# Mutations in a minibinder against the head closure knob

Target, the head closure knob (possibly a single domain of it): MRYDKKICFVKKSSDPVYNEETGNYDEAEQHREWRSCLISDMGVEMMNFLFGTVESGAKTIALPGSVHIAYDYLEDEEGRRYKAELRQEARHDTIYQVKRLQ

Starting minibinder, 93 residues: NPYASGLTEEEFQSLVNLFIDIELVAQEDDDEELAEEVGRLFRRVRRDKRIPREDARTILRMLREIADDDEPHEEAARRYREVERILLRVLRQ

Folding the sequences together gives this model.
């Protein structure tokens, strides 16, 4: 089963939105976009290359096609947050190498 | 340059990114043997910081197979050309 997981691209808005009904600015909202993906544990050789050490919870995320979604962080279905350390376009996929936040 | 035959950091990064592409193809094809082979190559290249001539031939064969696909992403196509250039340079030495 190839793309059997989901990942969310989370982008925080930096601009308050004026609410004409209240006459106030509402807090900025998050933009959330879910995509199907393959999530694998990151290999030891890649961890040492990217981080210089083994990193618990590091993942490799593959999405079909060329993905150009703006985001501040990634979030899996269990609510785990990730920072992308490398993005590359492979032959037919977009790859994110990520580590756990916190 | 700490790698044999004059590899820059960018060139080494391109080679590593190629190994990622090949690992993905192996997963897509459910080809465990290819996955193990590319894993061993990655480990040797990272450990030794050199590309022996035999390994360069193996990587070049793998590269040409995945690059023989129609319409890869432009970034990937550029990587294939860059890594092929590197491998051919290694094989000439």
């Amino acid at each position: 089963m190839r793309y059997d997981k989901k990942i969310c691209f989370v982008k925080k808005s930096s601009d308050p939105v004026y609410n004409e009904e209240t006459g106030n600015y509402d807090e900025a909202e998050q933009h959330r976009e879910w995509r199907s993906c393959l999530i694998s544990d990151m290999g030891v050789e890649m961890m040492n290359f990217l981080f210089g050490t083994v990193e618990s919870g590091a993942k490799t995320i593959a999405l079909p096609g060329s993905v150009h979604i703006a985001y501040d962080y990634l979030e899996d279905e269990e609510g785990r947050r990730y920072k992308a350390e490398l993005r590359q376009e492979a032959r037919h996929d977009t790859i994110y190498q990520v580590k756990r936040l916190q | 340059n700490p790698y044999a035959s004059g590899l820059t950091e960018e060139e080494f990064q391109s080679l590593v990114n190629l190994f990622i592409d090949i690992e993905l193809v192996a997963q897509e094809d459910d080809d465990e043997e290819l996955a193990e082979e590319v894993g061993r190559l990655f480990r040797r290249v990272r450990r030794d910081k050199r590309i022996p001539r035999e390994d360069a031939r193996t990587i070049l064969r793998m590269l040409r197979e995945i690059a023989d696909d129609d319409e890869p992403h432009e970034e990937a196509a550029r990587r294939y050309r860059e890594v092929e250039r590197i491998l051919l340079r290694v094989l000439r030495q």

The site combines a target helix bearing Glu45, Met46 and Phe49 with strands bearing Gln88, Glu89, Asp93 and Ile95, and the loop from Ala90 to His92. The binder's first helix runs across both regions, and its second meets the target helix. A binder loop around position 73 and the start of helix 4 lie against the target loop.

All structures and binding outcomes described here come from computational prediction, and none has been measured. Each mutant is compared with the parent, meaning the best design up to that point.

## E75H

Binder Glu75, in helix 4, rests against target Gln88 and Glu89 and hydrogen-bonds to the Glu89 backbone, although this brings like charges together. Histidine is predicted to be strongly deleterious. The mutant cannot be placed reliably on the target, which suggests that the glutamate's contacts outweigh any repulsion.

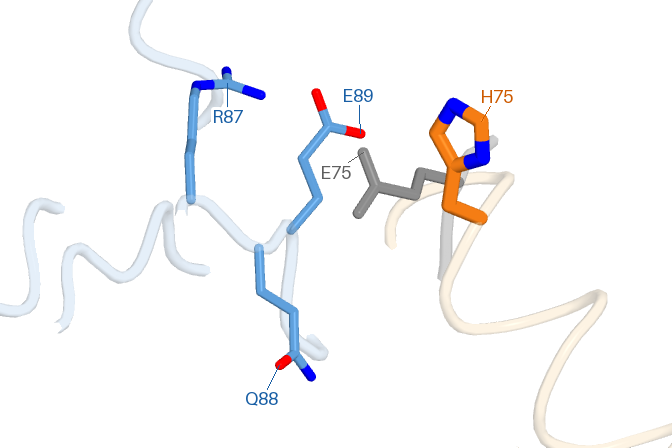
E75H beside target Gln88 and Glu89, with the old side chain in gray, the new one in orange and target residues in blue. Here and below, any dashes link polar atoms that lie close in one sampled model; the text counts only contacts that most of the models share.

## Q13R, I20L and E75R

In binder helix 1, Gln13 touches target Phe49, and Ile20 sits among target Met46, Gln88 and Ile95. Replacing both, along with Glu75 at the target strand, is predicted to weaken binding. No dependable bound arrangement emerges, and the loss cannot be assigned to any one mutation.

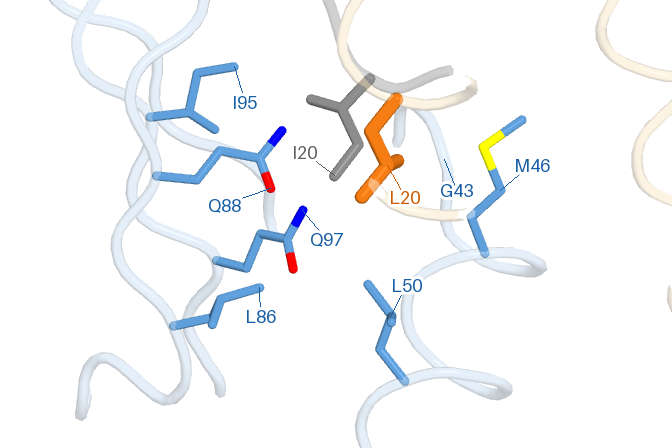
I20L among target Met46, Gln88 and Ile95.

## H73W

Binder His73 is surrounded by target Gly65, Ser66, Glu89, His92 and Asp93. It hydrogen-bonds to the backbone of target Ala90, and its own backbone pairs with that of Arg91. With tryptophan, the modelled interface deteriorates sharply. The binder's placement becomes uncertain, perhaps because the double ring is too large for this niche.

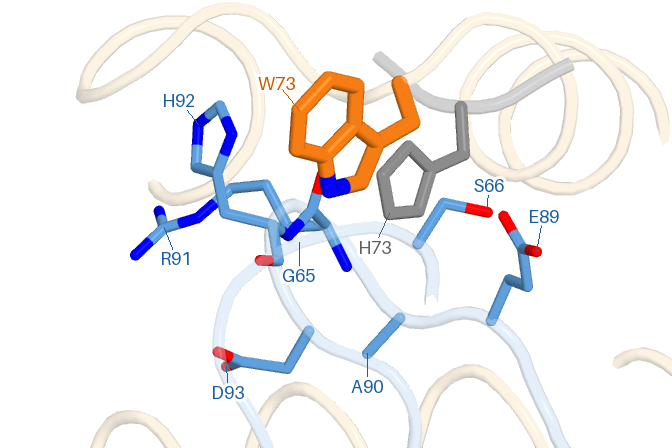
H73W with target Gly65, Ser66 and Glu89 through Asp93.

## E75L and A76I

Binder Glu75 bonds to the target's Glu89 backbone, while its neighbor Ala76 lies against target Ala90. The double mutation is predicted to weaken binding greatly. There is no trustworthy pose to inspect. Leucine cannot make a side-chain hydrogen bond and isoleucine may crowd Ala90, so either could be responsible.

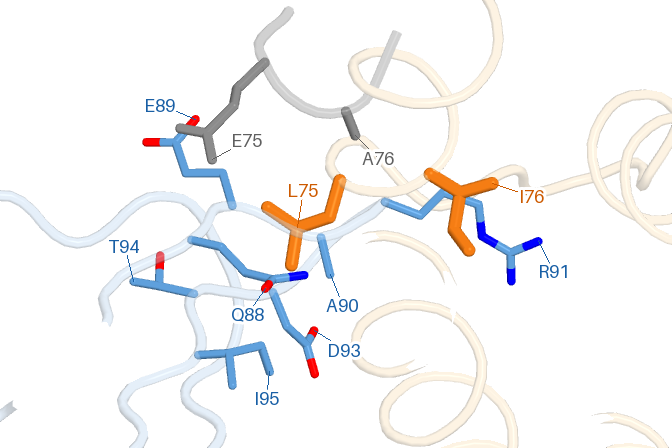
E75L and A76I laid onto the parent's pose, near target Gln88, Glu89 and Ala90.

## I20Q

Binder Ile20 offers a nonpolar surface to target Met46, Gln88 and Ile95. Glutamine is predicted to be neutral, and the parent is retained. Gln20 only grazes target Met46, Gln88 and Gln97, while binder Phe12 and Val16 shift from target Phe49 to Glu45. Close packing by isoleucine appears dispensable, possibly because the helix can resettle.

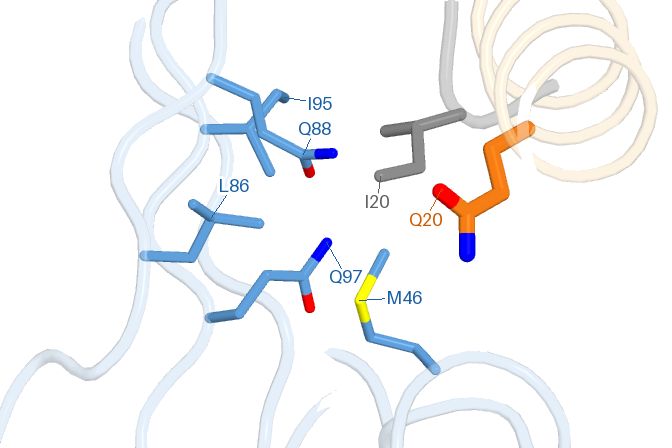
I20Q near target Met46, Gln88, Ile95 and Gln97.

## N17S, D21F and E28Q

Binder Asn17 bonds to target Gln88 through its backbone, Asp21 bonds to Gln88 and touches Ala90, and Glu28 forms salt bridges with target Arg2 and Arg91. The modelled interface is about as good after these mutations, and they are not carried forward.

Ser17 hydrogen-bonds to target Gln88, Phe21 lies against target Met1, Ala90 and Arg91, and Gln28 meets target Met1 and Leu38. The added packing may offset the lost polar interactions.

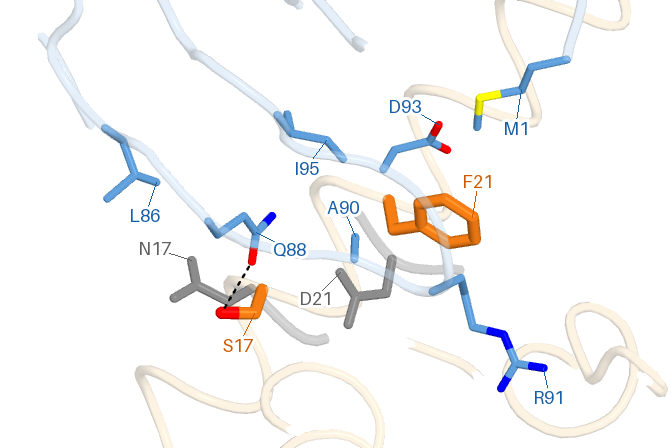
D21F and N17S with target Met1, Gln88, Ala90 and Arg91.

## E28Q, D29E and H73F

Binder Glu28 pairs with target arginines but also sits near the target's acidic Asp93. Binder Asp29 has no lasting contact, and His73 occupies the niche beside target His92. Together the mutations are predicted to be beneficial, and this mutant becomes the parent.

Gln28 hydrogen-bonds to target Tyr3 and Asp93, while Glu29 just brushes target Met1. Phe73 loses the bond to target Ala90, but keeps the backbone pairing with Arg91 and now packs against that residue too. Relief of charge repulsion and better ring packing are both plausible causes, and this mutant does not separate them.

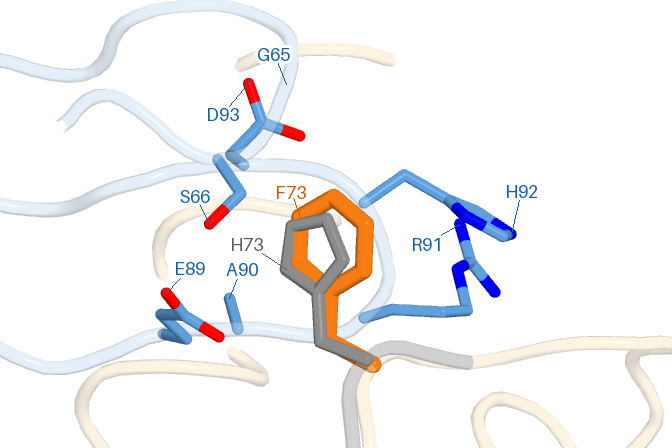
H73F among target Gly65, Ser66, Arg91 and His92.

## F73W

Binder Phe73 fills the space between target Gly65, Ser66 and the loop around His92. Enlarging it to tryptophan is predicted to be highly deleterious. Trp73 reaches the same residues, but binder Asp69 loses its hold on target His92, and binder Glu75 leaves target Gln88. The larger ring probably fits only at its neighbors' expense, in keeping with H73W.

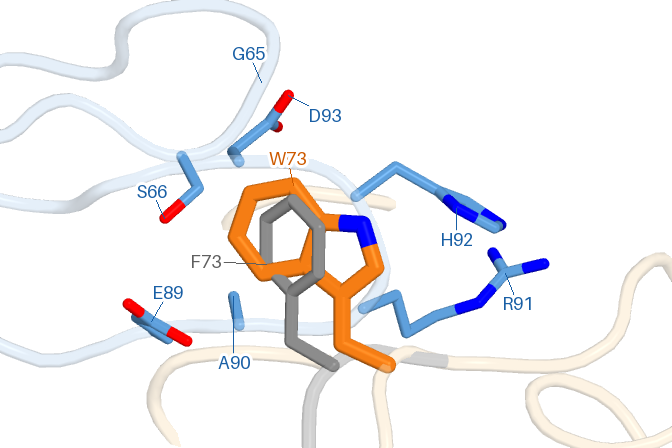
F73W with target Gly65, Ser66, His92 and Asp93.

## E23L

Binder Glu23, in helix 1, lies against target Met42 and Met46 and hydrogen-bonds to the Gly43 backbone. The modelled interface deteriorates badly with leucine. Leu23 contacts target Glu45, Met46 and Phe49, and other contacts along the helix change, with binder Phe12 leaving Phe49. The glutamate's hydrogen bond may help hold helix 1 in position.

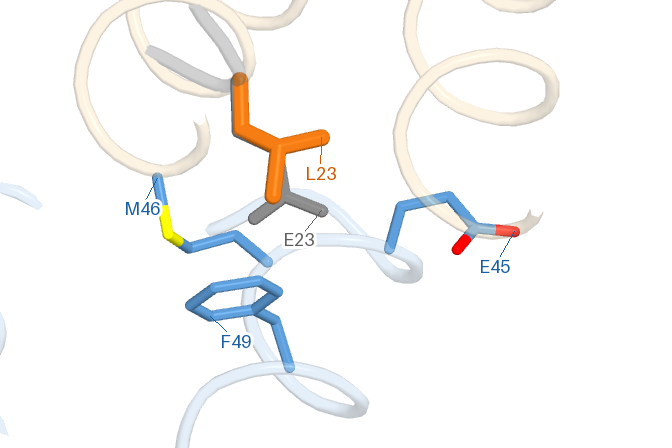
E23L near target Glu45, Met46 and Phe49, with the parent laid onto the mutant's pose.

## R79K

From helix 4, binder Arg79 donates a hydrogen bond to the backbone of target Glu89. Lysine is predicted to weaken binding. Lys79 keeps that bond and adds one to target Gln88, while binder Asp21 loses its own bond to Gln88. This exchange does not clearly explain the result, but positive charge alone seems insufficient here.

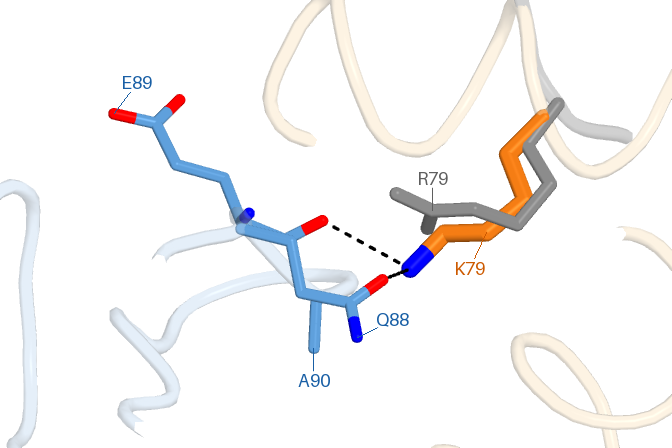
R79K beside target Gln88, Glu89 and Ala90.

## E23L and R79S

Binder Glu23 and Arg79 both bond to the target's backbone, at Gly43 and Glu89 respectively. Changing the pair is predicted to be severely deleterious. Neither new residue stays in contact with the target, and binder Asp21 and Gln28 lose their bonds to target Gln88 and Asp93. E23L is already very damaging alone, so the share due to Ser79 is unknown.

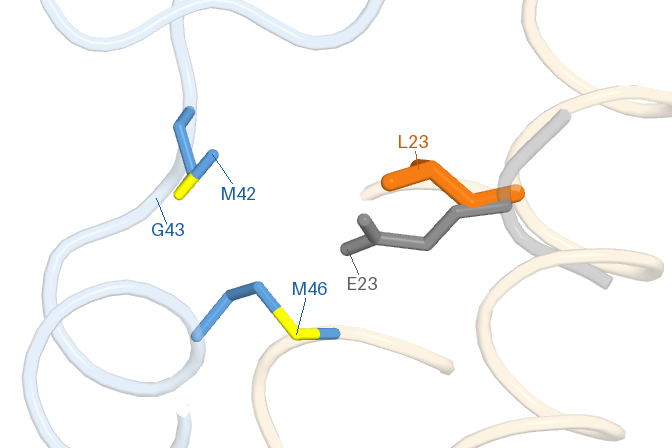
E23L with target Met42, Gly43 and Met46.

## D30S and E75R

Binder Asp30, in a loop, makes only glancing contact with target Met1, whereas Glu75 is hydrogen-bonded to the target's Glu89 backbone. The modelled interface deteriorates in this mutant. Ser30 has no stable contact, and Arg75 scarcely reaches Glu89 despite their opposite charges. Loss of the backbone bond is a likely cause, although D30S may contribute.

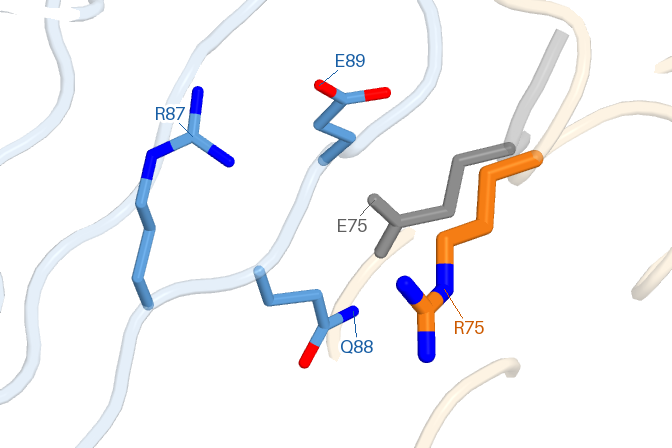
E75R beside target Arg87, Gln88 and Glu89.

## D21E and L24V

Binder Asp21 contacts target Gln88 and Ala90, and Leu24, a helical turn later, covers target Ala62, Asp93 and Ile95. The combination is predicted to strengthen binding, and both mutations pass into the parent.

Glu21 still touches Ala90 but now bonds to the backbone of target Arg91, as does binder Tyr80. Val24 keeps only the Ile95 contact. A longer acid next to a smaller hydrophobic residue may let the target loop settle more closely, though neither mutation is tested alone.

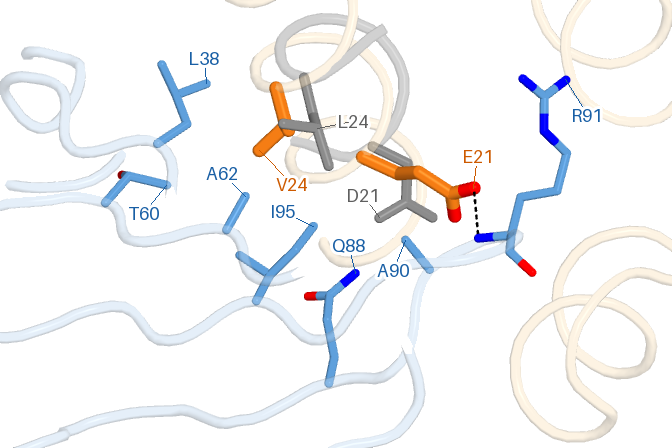
L24V and D21E with target Ala62, Ala90, Arg91 and Ile95.

## F73V

The ring of binder Phe73 contacts target Gly65, Ser66 and His92, among others, and its backbone pairs with target Arg91. Valine is predicted to be deleterious. It merely skims target Glu89 and Ala90, the backbone pairing disappears, and binder Asp69 loses its salt bridge to Arg91. A short, branched side chain apparently cannot fill the niche.

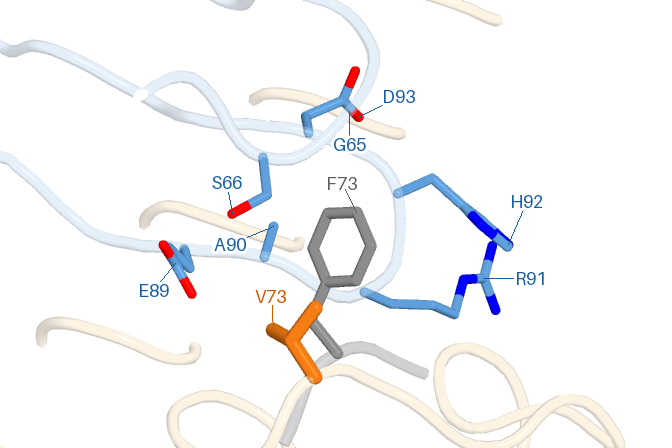
F73V with target Gly65, Ser66 and Glu89 through Asp93.

## E75W

In this parent, binder Glu75 leans on target Glu89 and bonds to its backbone. Tryptophan is predicted to weaken binding substantially. Trp75 preserves both interactions, but binder Phe73 loses contact with target Glu89 and Asp93. A hydrogen bond at position 75 therefore seems not to be enough, and the added bulk may disturb the adjacent binder loop.

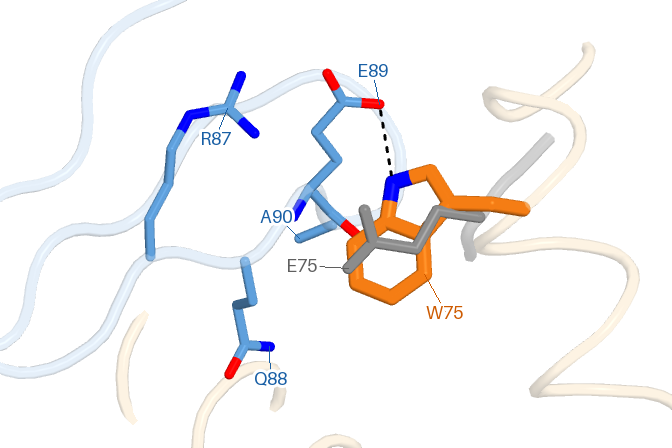
E75W near target Gln88, Glu89 and Ala90.

## P72S and F73L

Binder Pro72 rests on target Arg91, immediately before Phe73 in its niche. When both are replaced, the modelled interface deteriorates markedly. Ser72 makes only faint contact with target Arg91 and His92. Leu73 keeps the backbone pairing but no longer packs against target Gly65, Arg91 or Asp93. A more flexible loop and the missing aromatic ring could each play a part.

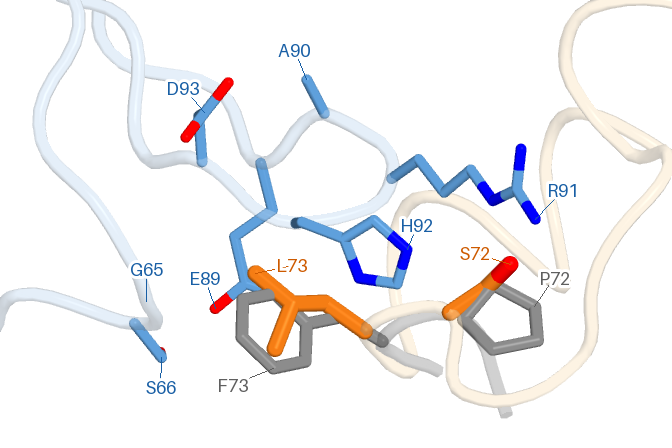
F73L and P72S with target Ser66, Glu89, Arg91 and His92.

## I20V

Binder Ile20 touches target Met46, Gln88 and Ile95, and valine shortens it by one carbon. The modelled interface improves, and the mutant becomes the parent. Val20 has the same partners, so the contacts do not explain the gain. The smaller side chain may simply fit with less strain while remaining nonpolar.

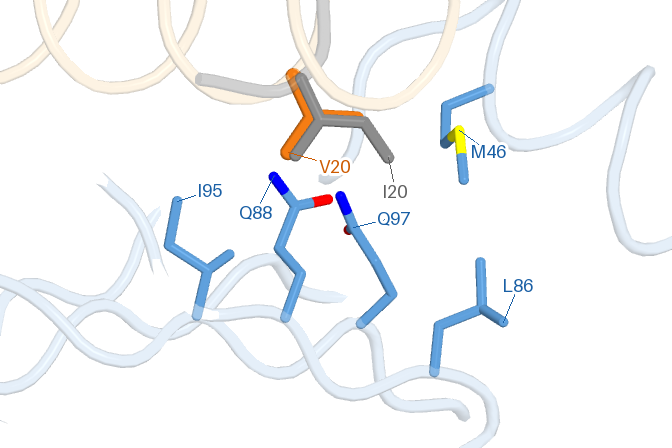
I20V among target Met46, Gln88 and Ile95.

## N17L

Binder Asn17 lies against target Gln88 and bonds to it through the binder backbone. Leucine is predicted to strengthen binding and is kept. Both interactions persist, binder Gln13 regains target Phe49, and binder Glu75 regains Gln88, although binder Phe42 leaves Phe49. Since the bond needs no polar side chain, leucine's greater preference for helices may account for the benefit.

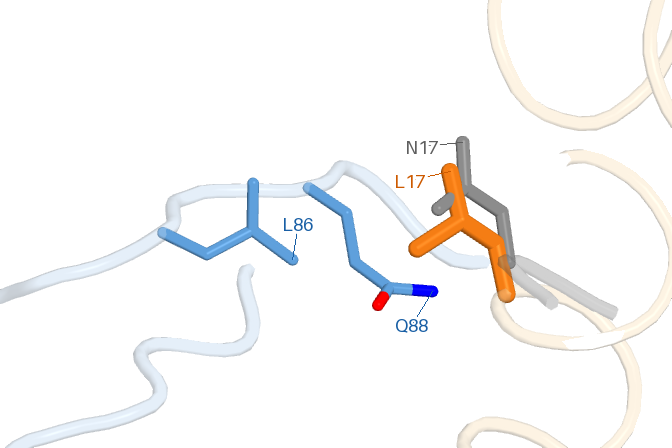
N17L beside target Leu86 and Gln88.

## The resulting design

The best design carries N17L, I20V, D21E, L24V, E28Q, D29E and H73F. Its interface is modelled with confidence and is predicted to be far better than the starting one.

Final sequence: NPYASGLTEEEFQSLVLLFVEIEVVAQQEDDEELAEEVGRLFRRVRRDKRIPREDARTILRMLREIADDDEPFEEAARRYREVERILLRVLRQ

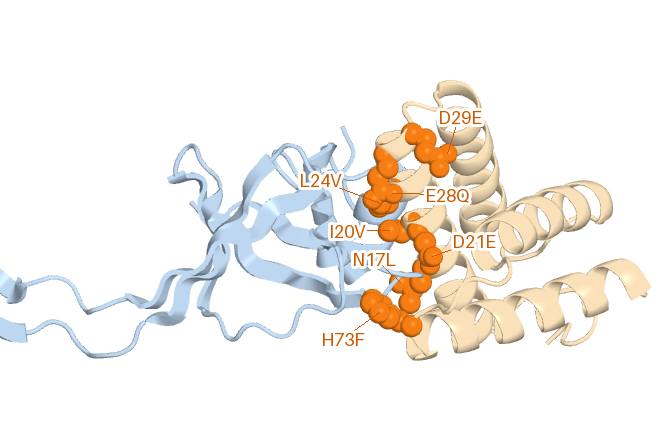
The whole final complex, with the target in pale blue, the binder in pale orange and side chains that differ from the start as orange spheres.

## What this target wants from a binder

Along binder helix 1, the predictions favor nonpolar side chains over target Met46, Phe49, Gln88 and Ile95. Phe12 and Val16 cover the target helix, Leu17 meets Gln88, and compact valines at 20 and 24 lie on Ile95. At binder position 73 they favor a single aromatic ring, with phenylalanine in the best design, following Pro72 and paired through its backbone with target Arg91.

They also favor long polar side chains that reach the target's backbone: binder Glu75 and Arg79 at target Glu89, and binder Glu21 and Tyr80 at target Arg91. Neutral Gln28 suits the approach to target Asp93. Binder Glu23 is worth keeping, although its bond to target Gly43 is not among the final contacts. Support for Glu21, Val24, Gln28 and phenylalanine over histidine comes only from combined mutations.

The predictions argue against tryptophan or aliphatic residues at binder position 73, leucine at 23 and shortening Arg79. They also argue against replacing Glu75 to relieve its apparent charge conflict, since every mutant that does so is predicted to weaken binding.